# Reshaping a minibinder for a LytTR-type domain

Our target is an HTH LytTR-type domain-containing protein from Lactobacillaceae.

Target sequence: MKINFHIDPKLKADHADFWLRELTDHLATIITQLNQKNEVLWCYQDNEINPVACADIVVLQAVGNRIQVDTADKTYAYHARLAHVIDQLPAEFIEASRGTVINYQKIDHLELLGNGKIDVLMTNQQRVQMSRRKIKNLKEKLGI

Starting binder: MKKEELVFRLDVKKIIPINKEIFVLILSIFEIIEDDDDIKYFLSFLNEILEKNKDDFEEIIEKLKGLLKKFQKKKKKKKKQ

Backbone model:
């Protein structure tokens, strides 16, 4: 495949068009990786559907058959099961415990507790618990 | 709801290249401890080491590396039983 690109600082947004004879699994993977950072979740708030940027999400929590989606100042509902969504989320999302996913870049601090548990305090002032089995997920993102 | 237990605060936003190894060591030690008394000992050690060695990151790293080795040996001995 020949690739041509043009750099123009006057563009309002980057774009790419692909002209393919077929979409191979390899190309589908590459195209998906190019788009991951701009993903949105179509979430509900007060019976309205809203696009919520993944970059704005602080915490995702399984609540019944729904996902509670918390940003800096708003709470939404995403109509799916967390188990079906977690692998589709951007790389900054890690599982903190069963049913709880956080954006590690939006952690304010951790509290290591005498009972062996870890509380995670998020930048939106939410407190979630991290299980000891999930500590390795955070260590990986902090650069071991 | 009373807070009666030992707590150690780890400020992730204050991670800089100089102190990153300290954060990783603390989490690695906390991850491998299996005994509740050892957890309480470790949290007390962390609070003490911060007061005594506030600006000496190399001293803190050396103490944490020593403690990590101690708990790793303790974990291995339990596996042989």
């Amino acid at each position: 495949m020949k690739i041509n690109f043009h750099i123009d600082p006057k563009l309002k947004a980057d774009h790419a068009d692909f002209w393919l004879r077929e979409l191979t699994d390899h190309l589908a993977t590459i195209i998906t990786q190019l788009n991951q950072k701009n993903e949105v979740l179509w979430c509900y708030q007060d019976n309205e559907i809203n696009p919520v940027a993944c970059a704005d999400i602080v915490v995702l929590q399984a609540v019944g058959n729904r996902i509670q989606v918390d940003t800096a100042d708003k709470t939404y509902a995403y109509h799916a099961r967390l188990a079906h969504v977690i692998d589709q989320l951007p790389a900054e999302f890690i599982e903190a415990s069963r049913g709880t996913v956080i954006n590690y870049q939006k952690i304010d601090h951790l509290e290591l507790l005498g009972n062996g548990k870890i509380d995670v305090l998020m930048t939106n002032q939410q407190r979630v618990q991290m299980s000891r089995r999930k500590i390795k997920n955070l260590k990986e993102k902090l650069g071991i | 709801m009373k807070k009666e237990e030992l707590v150690f605060r780890l400020d992730v936003k204050k991670i800089i290249p100089i102190n990153k190894e300290i954060f990783v060591l603390i989490l690695s030690i906390f991850e491998i401890i299996e005994d509740d008394d050892d957890i309480k000992y470790f949290l007390s050690f962390l609070n003490e080491i911060l007061e005594k060695n506030k600006d000496d990151f190399e001293e803190i790293i050396e103490k944490l590396k020593g403690l990590l080795k101690k708990f790793q040996k303790k974990k291995k001995k339990k596996k042989k039983q």

Every structure and every change in binding here is a computer prediction, with nothing measured at the bench.

## F30I

Let's begin in the binder's first helix, where Phe30 rests against the target's Leu112, Gly116 and Ile118. With F30I, the binder likely ranks far below the current lead, our starting design. Isoleucine keeps Leu112 and Ile118 and picks up the target's Arg132 and Ile135, but loses Gly116. A short, branched side chain probably cannot cover that glycine as a flat ring does.

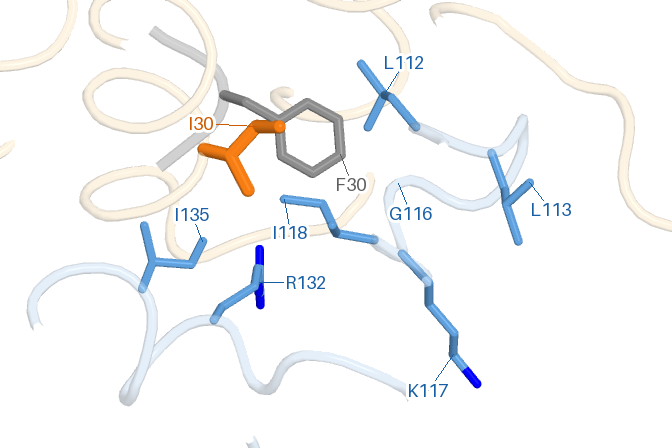
F30I near target Leu112, Gly116 and Ile118, with the old side chain gray, the new one orange and target residues blue. These views use one predicted model apiece and draw its polar contacts as dashes; the text counts only contacts that most of the models share.

## L27R

One turn back, the binder's Leu27 lies against the target's Ile135 and Lys139. Provided L27R is present, the binder's hold is predicted to loosen sharply. No reliable arrangement of the complex emerges, so we can only infer that a positive charge sits badly between a hydrophobic residue and a lysine.

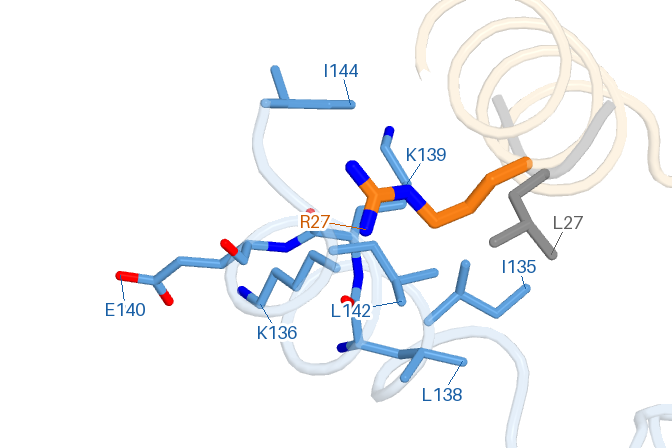
L27R overlaid on the earlier pose, near target Ile135 and Lys139.

## L6V/V7K/K20P

The binder's Leu6 makes a backbone hydrogen bond with target Gly114, and its strand residue Val7 touches target Glu111 and Leu113. Its helical Lys20 bonds to the target's Leu142 backbone and touches Gly143. Honestly, the L6V/V7K/K20P mutant looks like a wash in the prediction, so we keep the current lead.

Val6 preserves the backbone bond, Lys7 keeps only Leu113, and Pro20 just grazes Leu142. The binder's Ile16 and Phe23 now reach that leucine, perhaps making up for the losses.

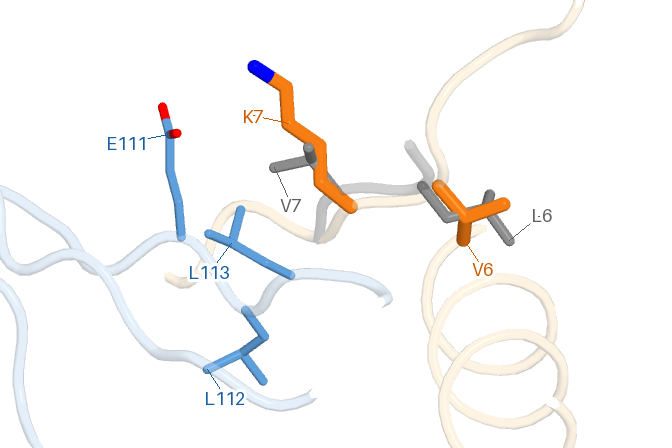
L6V and V7K beside target Glu111, Leu112 and Leu113.

## I33Q

In the loop after the first helix, the binder's Ile33 hydrogen-bonds through its backbone to target Arg132. Relative to the current lead, I33Q weakens the predicted association. Glutamine keeps that bond, while farther off the binder's Arg9 loses its hydrogen bond to target His109. The local contacts don't explain the decline.

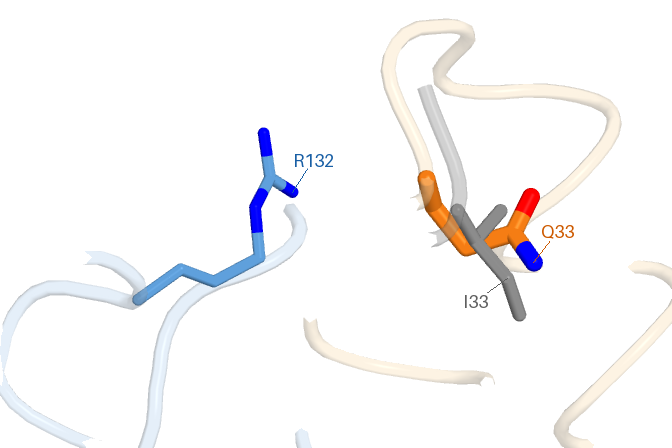
I33Q beside target Arg132.

## I33V

Now we give the binder valine at that same link to target Arg132. Against the target, the I33V variant is expected to perform on par with the current lead, which stays. The backbone bond survives again. Since valine is tolerated and glutamine costs something, a branched hydrophobic residue may help the loop keep its shape.

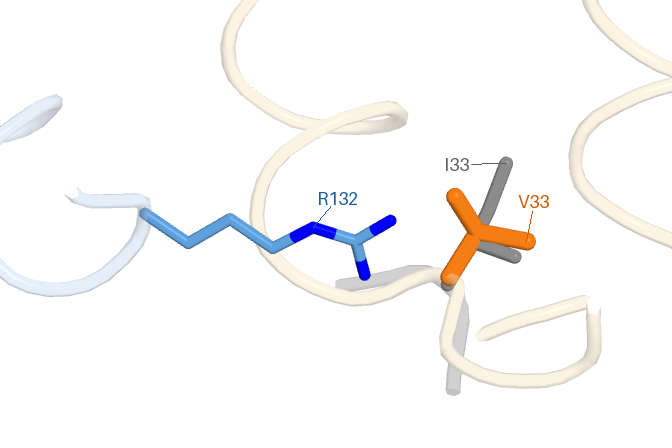
I33V beside target Arg132.

## V12F

Just past the binder's strand, Val12 touches the target's Ile107 and Leu110. With V12F, the binder likely ranks alongside the current lead, and we leave the mutation behind. The ring keeps Ile107 and trades Leu110 for the target's Leu138 and Leu142, while the binder's Lys13 loses its salt bridge to target Asp108. Gains and losses may simply cancel.

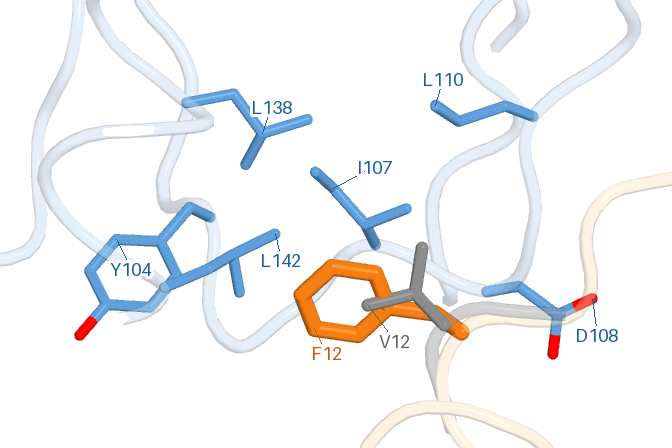
V12F among target Ile107, Leu110, Leu138 and Leu142.

## V12S

What about serine in place of the binder's Val12, against the same target Ile107 and Leu110? Provided V12S is present, the modelled grip loosens drastically. Serine finds no lasting partner, the binder settles differently, and its Leu6 and Val7 lose their hold on the target. Position 12 seems to need a hydrophobic anchor, with some freedom in size.

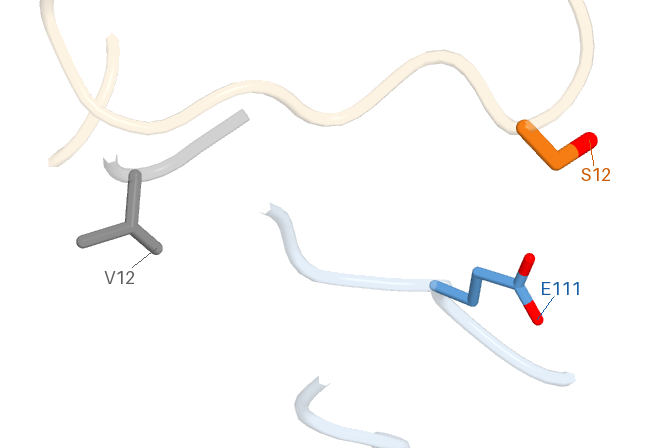
V12S near target Glu111, with the old binder overlaid on the new pose.

## D11G/F30T/E31W

The binder's Asp11, on its strand, only brushes target Asp108 and His109. Its Phe30 covers target Leu112, Gly116 and Ile118, and its Glu31 touches target Ile135 and pairs with Lys139. Honestly, the D11G/F30T/E31W mutant looks like a big step backward in the prediction.

We get no trustworthy complex to inspect. Losing the ring is a plausible cause, but so are losing the salt bridge and putting flexible glycine in a strand.

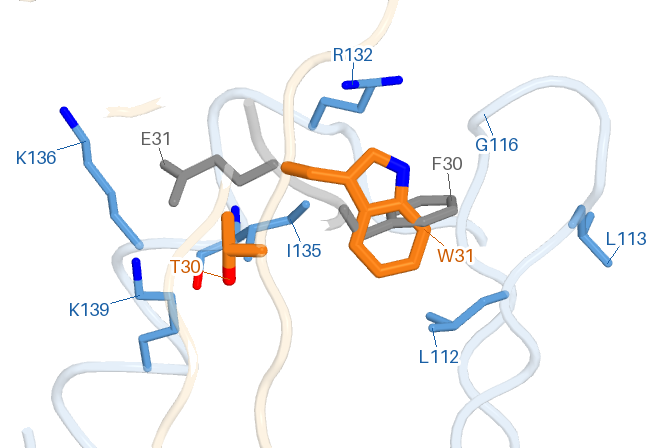
F30T and E31W overlaid on the earlier pose, near target Leu112, Gly116, Ile135 and Lys139.

## E5R

Near the binder's N-terminus, loop residue Glu5 makes only glancing contact with target Asn115. Relative to the current lead, E5R leaves the predicted association about the same, and we don't keep it. Arginine makes no persistent contact, so this position is probably too peripheral for its charge to matter.

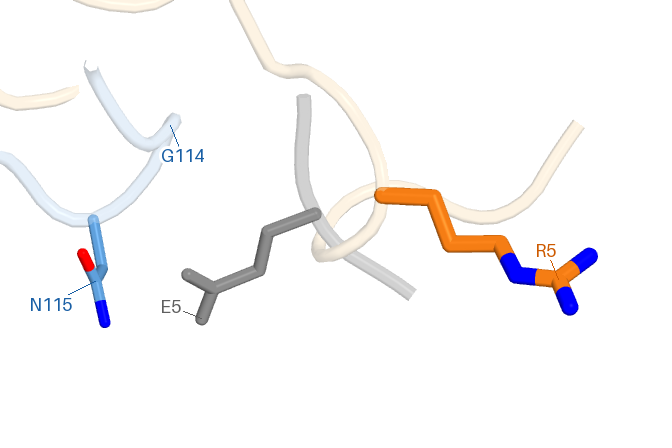
E5R near target Gly114 and Asn115.

## F8N/F30S/I39F

The binder's strand residue Phe8 meets target Leu112 through both its ring and a backbone hydrogen bond. Its Phe30 covers that leucine, Gly116 and Ile118, and Ile39, in its second helix, rests on target Gly114 and Gly116. Against the target, the F8N/F30S/I39F variant is expected to perform far worse than the current lead.

The binder repositions. Asn8 disengages, Ser30 retains only Ile118, and Phe39 lies over target Leu112, Leu113 and Gly114. Stripping both rings from around Leu112 probably hurts, though we can't separate the mutations.

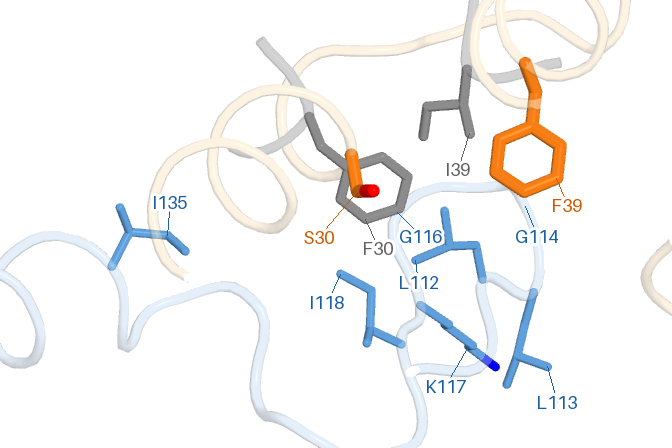
F30S and I39F near target Leu112, Leu113, Gly114 and Ile118.

## F30Y

This candidate adds just a hydroxyl to the binder's Phe30, the ring over target Leu112, Gly116 and Ile118. With F30Y, the binder likely ranks below the current lead. Tyrosine keeps those contacts and adds hydrogen bonds to the target backbone at Leu113 and Lys117. The contacts alone don't account for this; perhaps the bonds fail to repay the cost of taking a hydroxyl out of water.

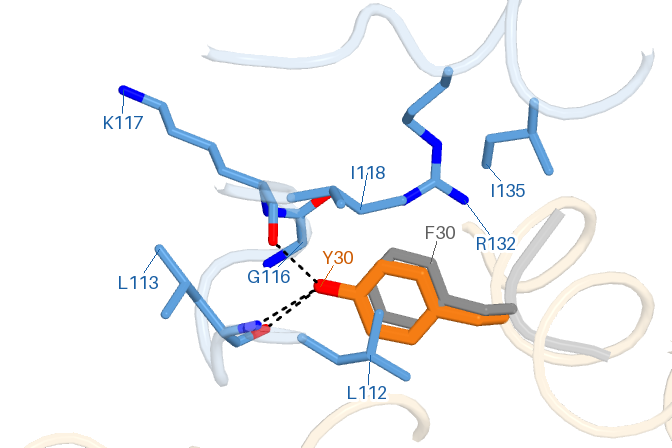
F30Y among target Leu112, Leu113, Gly116, Lys117 and Ile118.

## L10I

On the binder's strand, Leu10 touches target Leu110 and shares a backbone hydrogen bond with it. Provided L10I is present, the binder's hold is predicted to tighten, and this candidate becomes the current lead.

Isoleucine keeps both interactions and also reaches target Leu112. The binder's Val12 gains a backbone bond to target Asp108, while its Lys13 gives up the salt bridge there. Beta-branched residues favor strands, so isoleucine may steady the pairing as well as extend the packing.

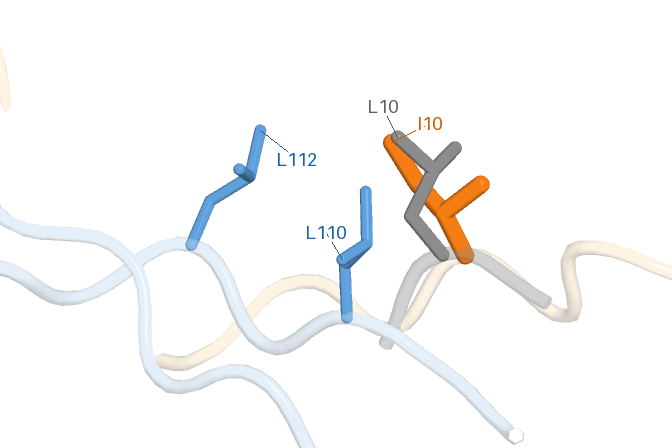
L10I beside target Leu110 and Leu112.

## F30W

With Ile10 in place, the binder's Phe30 touches target Leu112, Gly116, Lys117 and Ile118, and we swap it for tryptophan. Honestly, the F30W mutant looks like a major step backward in the prediction. Tryptophan trades Lys117 for target Leu113 and bonds through its backbone to target Arg132. Contacts remain plentiful, so the cause is unclear, but the larger ring system may fit awkwardly.

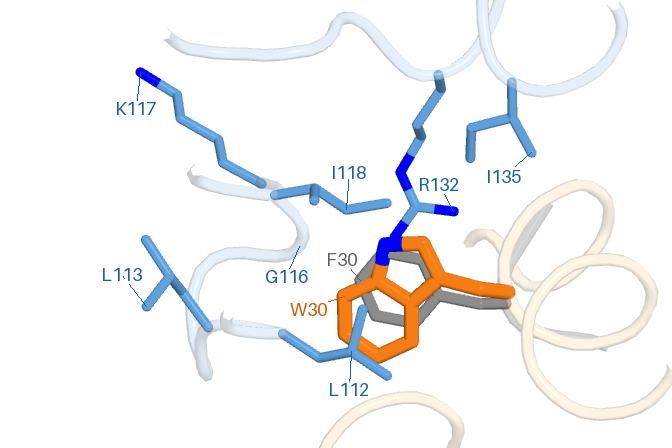
F30W among target Leu112, Leu113, Gly116, Ile118 and Arg132.

## V7Y/R9S/I10S

Along the binder's strand, Val7 touches target Glu111 and Leu113, Arg9 hydrogen-bonds to target His109, and Ile10 engages target Leu110 and Leu112. Relative to the current lead, V7Y/R9S/I10S greatly weakens the computed association.

None of the new residues stays in contact. The binder moves, and its Leu6 and Phe8 lose their backbone bonds to the target. Together, the mutations probably remove side chains that keep the strands aligned.

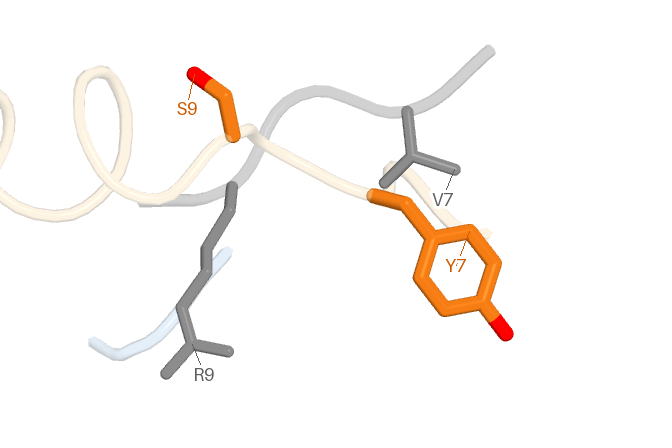
V7Y and R9S, with the old binder overlaid on the new pose and no target residue near enough to draw.

## F8L/V12F/L27E

Here the binder's Phe8 holds target Leu112, its Val12 meets target Ile107 and Asp108, and its Leu27 leans on target Lys139. Against the target, the F8L/V12F/L27E variant is expected to perform far worse than the current lead.

No dependable binding arrangement appears. V12F was tolerated alone in the starting design, so suspicion falls on the lost ring at 8 or the charge at 27, though neither is isolated.

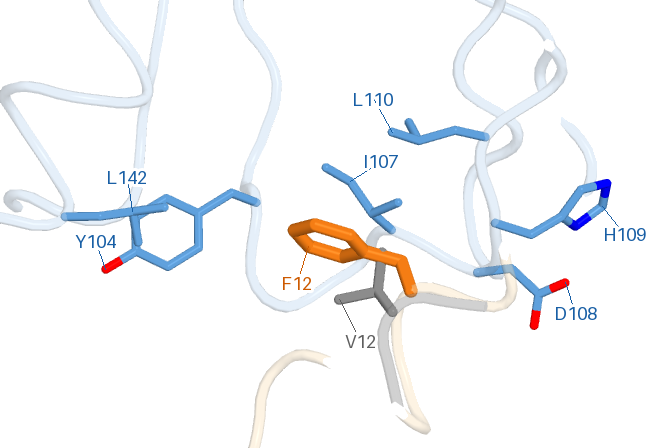
V12F near target Ile107, Asp108, Leu110 and Leu142.

## V7K/V24N/F30Y

The binder's Val7 lies across target Glu111 and Leu113. In its first helix, Val24 now only skims target Gly143, and Phe30 covers target Leu112 and Gly116 through Ile118. With V7K/V24N/F30Y, the binder likely ranks above the current lead, so we carry all three forward.

Lys7 keeps valine's contacts and adds a salt bridge to Glu111. Asn24 touches target Ile144 and hydrogen-bonds to target Lys139, which loses its salt bridge with the binder's Glu31. Tyr30 bonds to the target backbone at Leu113, Gly116 and Lys117.

These polar partnerships plausibly help, but remember that F30Y alone was unfavorable and V7K appeared in a neutral combination. The credit belongs to the set, on this Ile10 background.

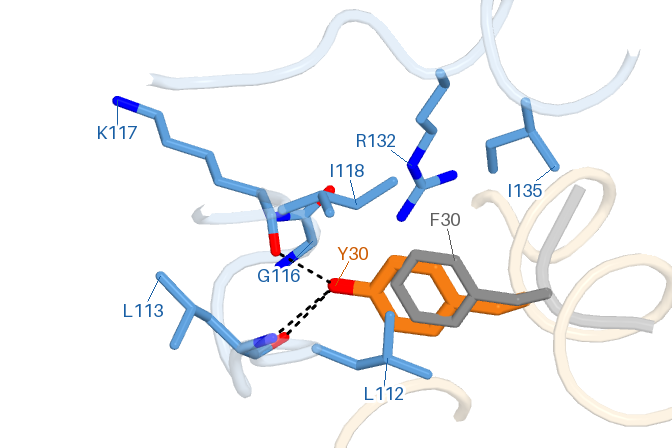
F30Y beside target Leu112, Leu113, Gly116, Lys117 and Ile118.

## What this target wants

Our best design overall carries V7K/L10I/V24N/F30Y. It is predicted to bind far better than the start, with a confidently modelled interface.

Final binder: MKKEELKFRIDVKKIIPINKEIFNLILSIYEIIEDDDDIKYFLSFLNEILEKNKDDFEEIIEKLKGLLKKFQKKKKKKKKQ

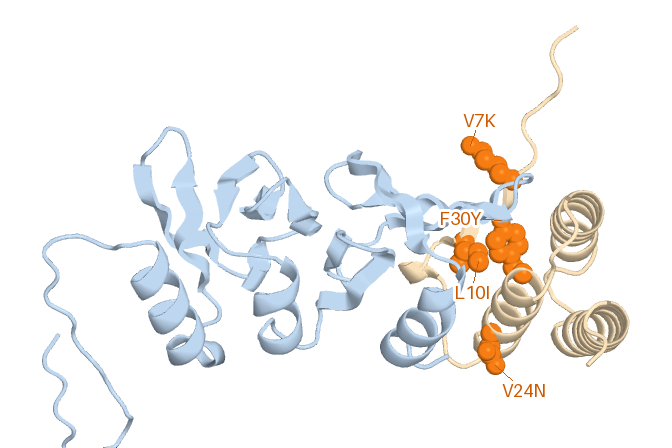
The final complex, with the target pale blue, the binder pale orange and the mutated side chains as orange spheres.

The predictions favor a binder strand whose backbone, at positions 6, 8 and 10, pairs with the target's Gly114, Leu112 and Leu110. They favor hydrophobic anchors along it: phenylalanine at 8, isoleucine at 10, and valine or phenylalanine at 12. The binder's Lys7 and Arg9 complement the target's acidic Glu111 and Asp108.

In the binder's first helix, they favor leucine at 27 and a single aromatic ring at 30, over target Leu112, Gly116 and Ile118. Tyrosine there comes out ahead only in the design that also has Lys7, Ile10 and Asn24. A branched hydrophobic residue suits binder position 33, and the binder's Ile39 and Leu43 cover the target from Leu112 to Gly116.

What should we avoid? The predictions disfavor isoleucine or tryptophan at binder position 30, arginine at 27, serine at 12, glutamine at 33, and combinations that strip away hydrophobic anchors. And as tryptophan and tyrosine at 30 show, a new contact does not by itself mean stronger predicted binding.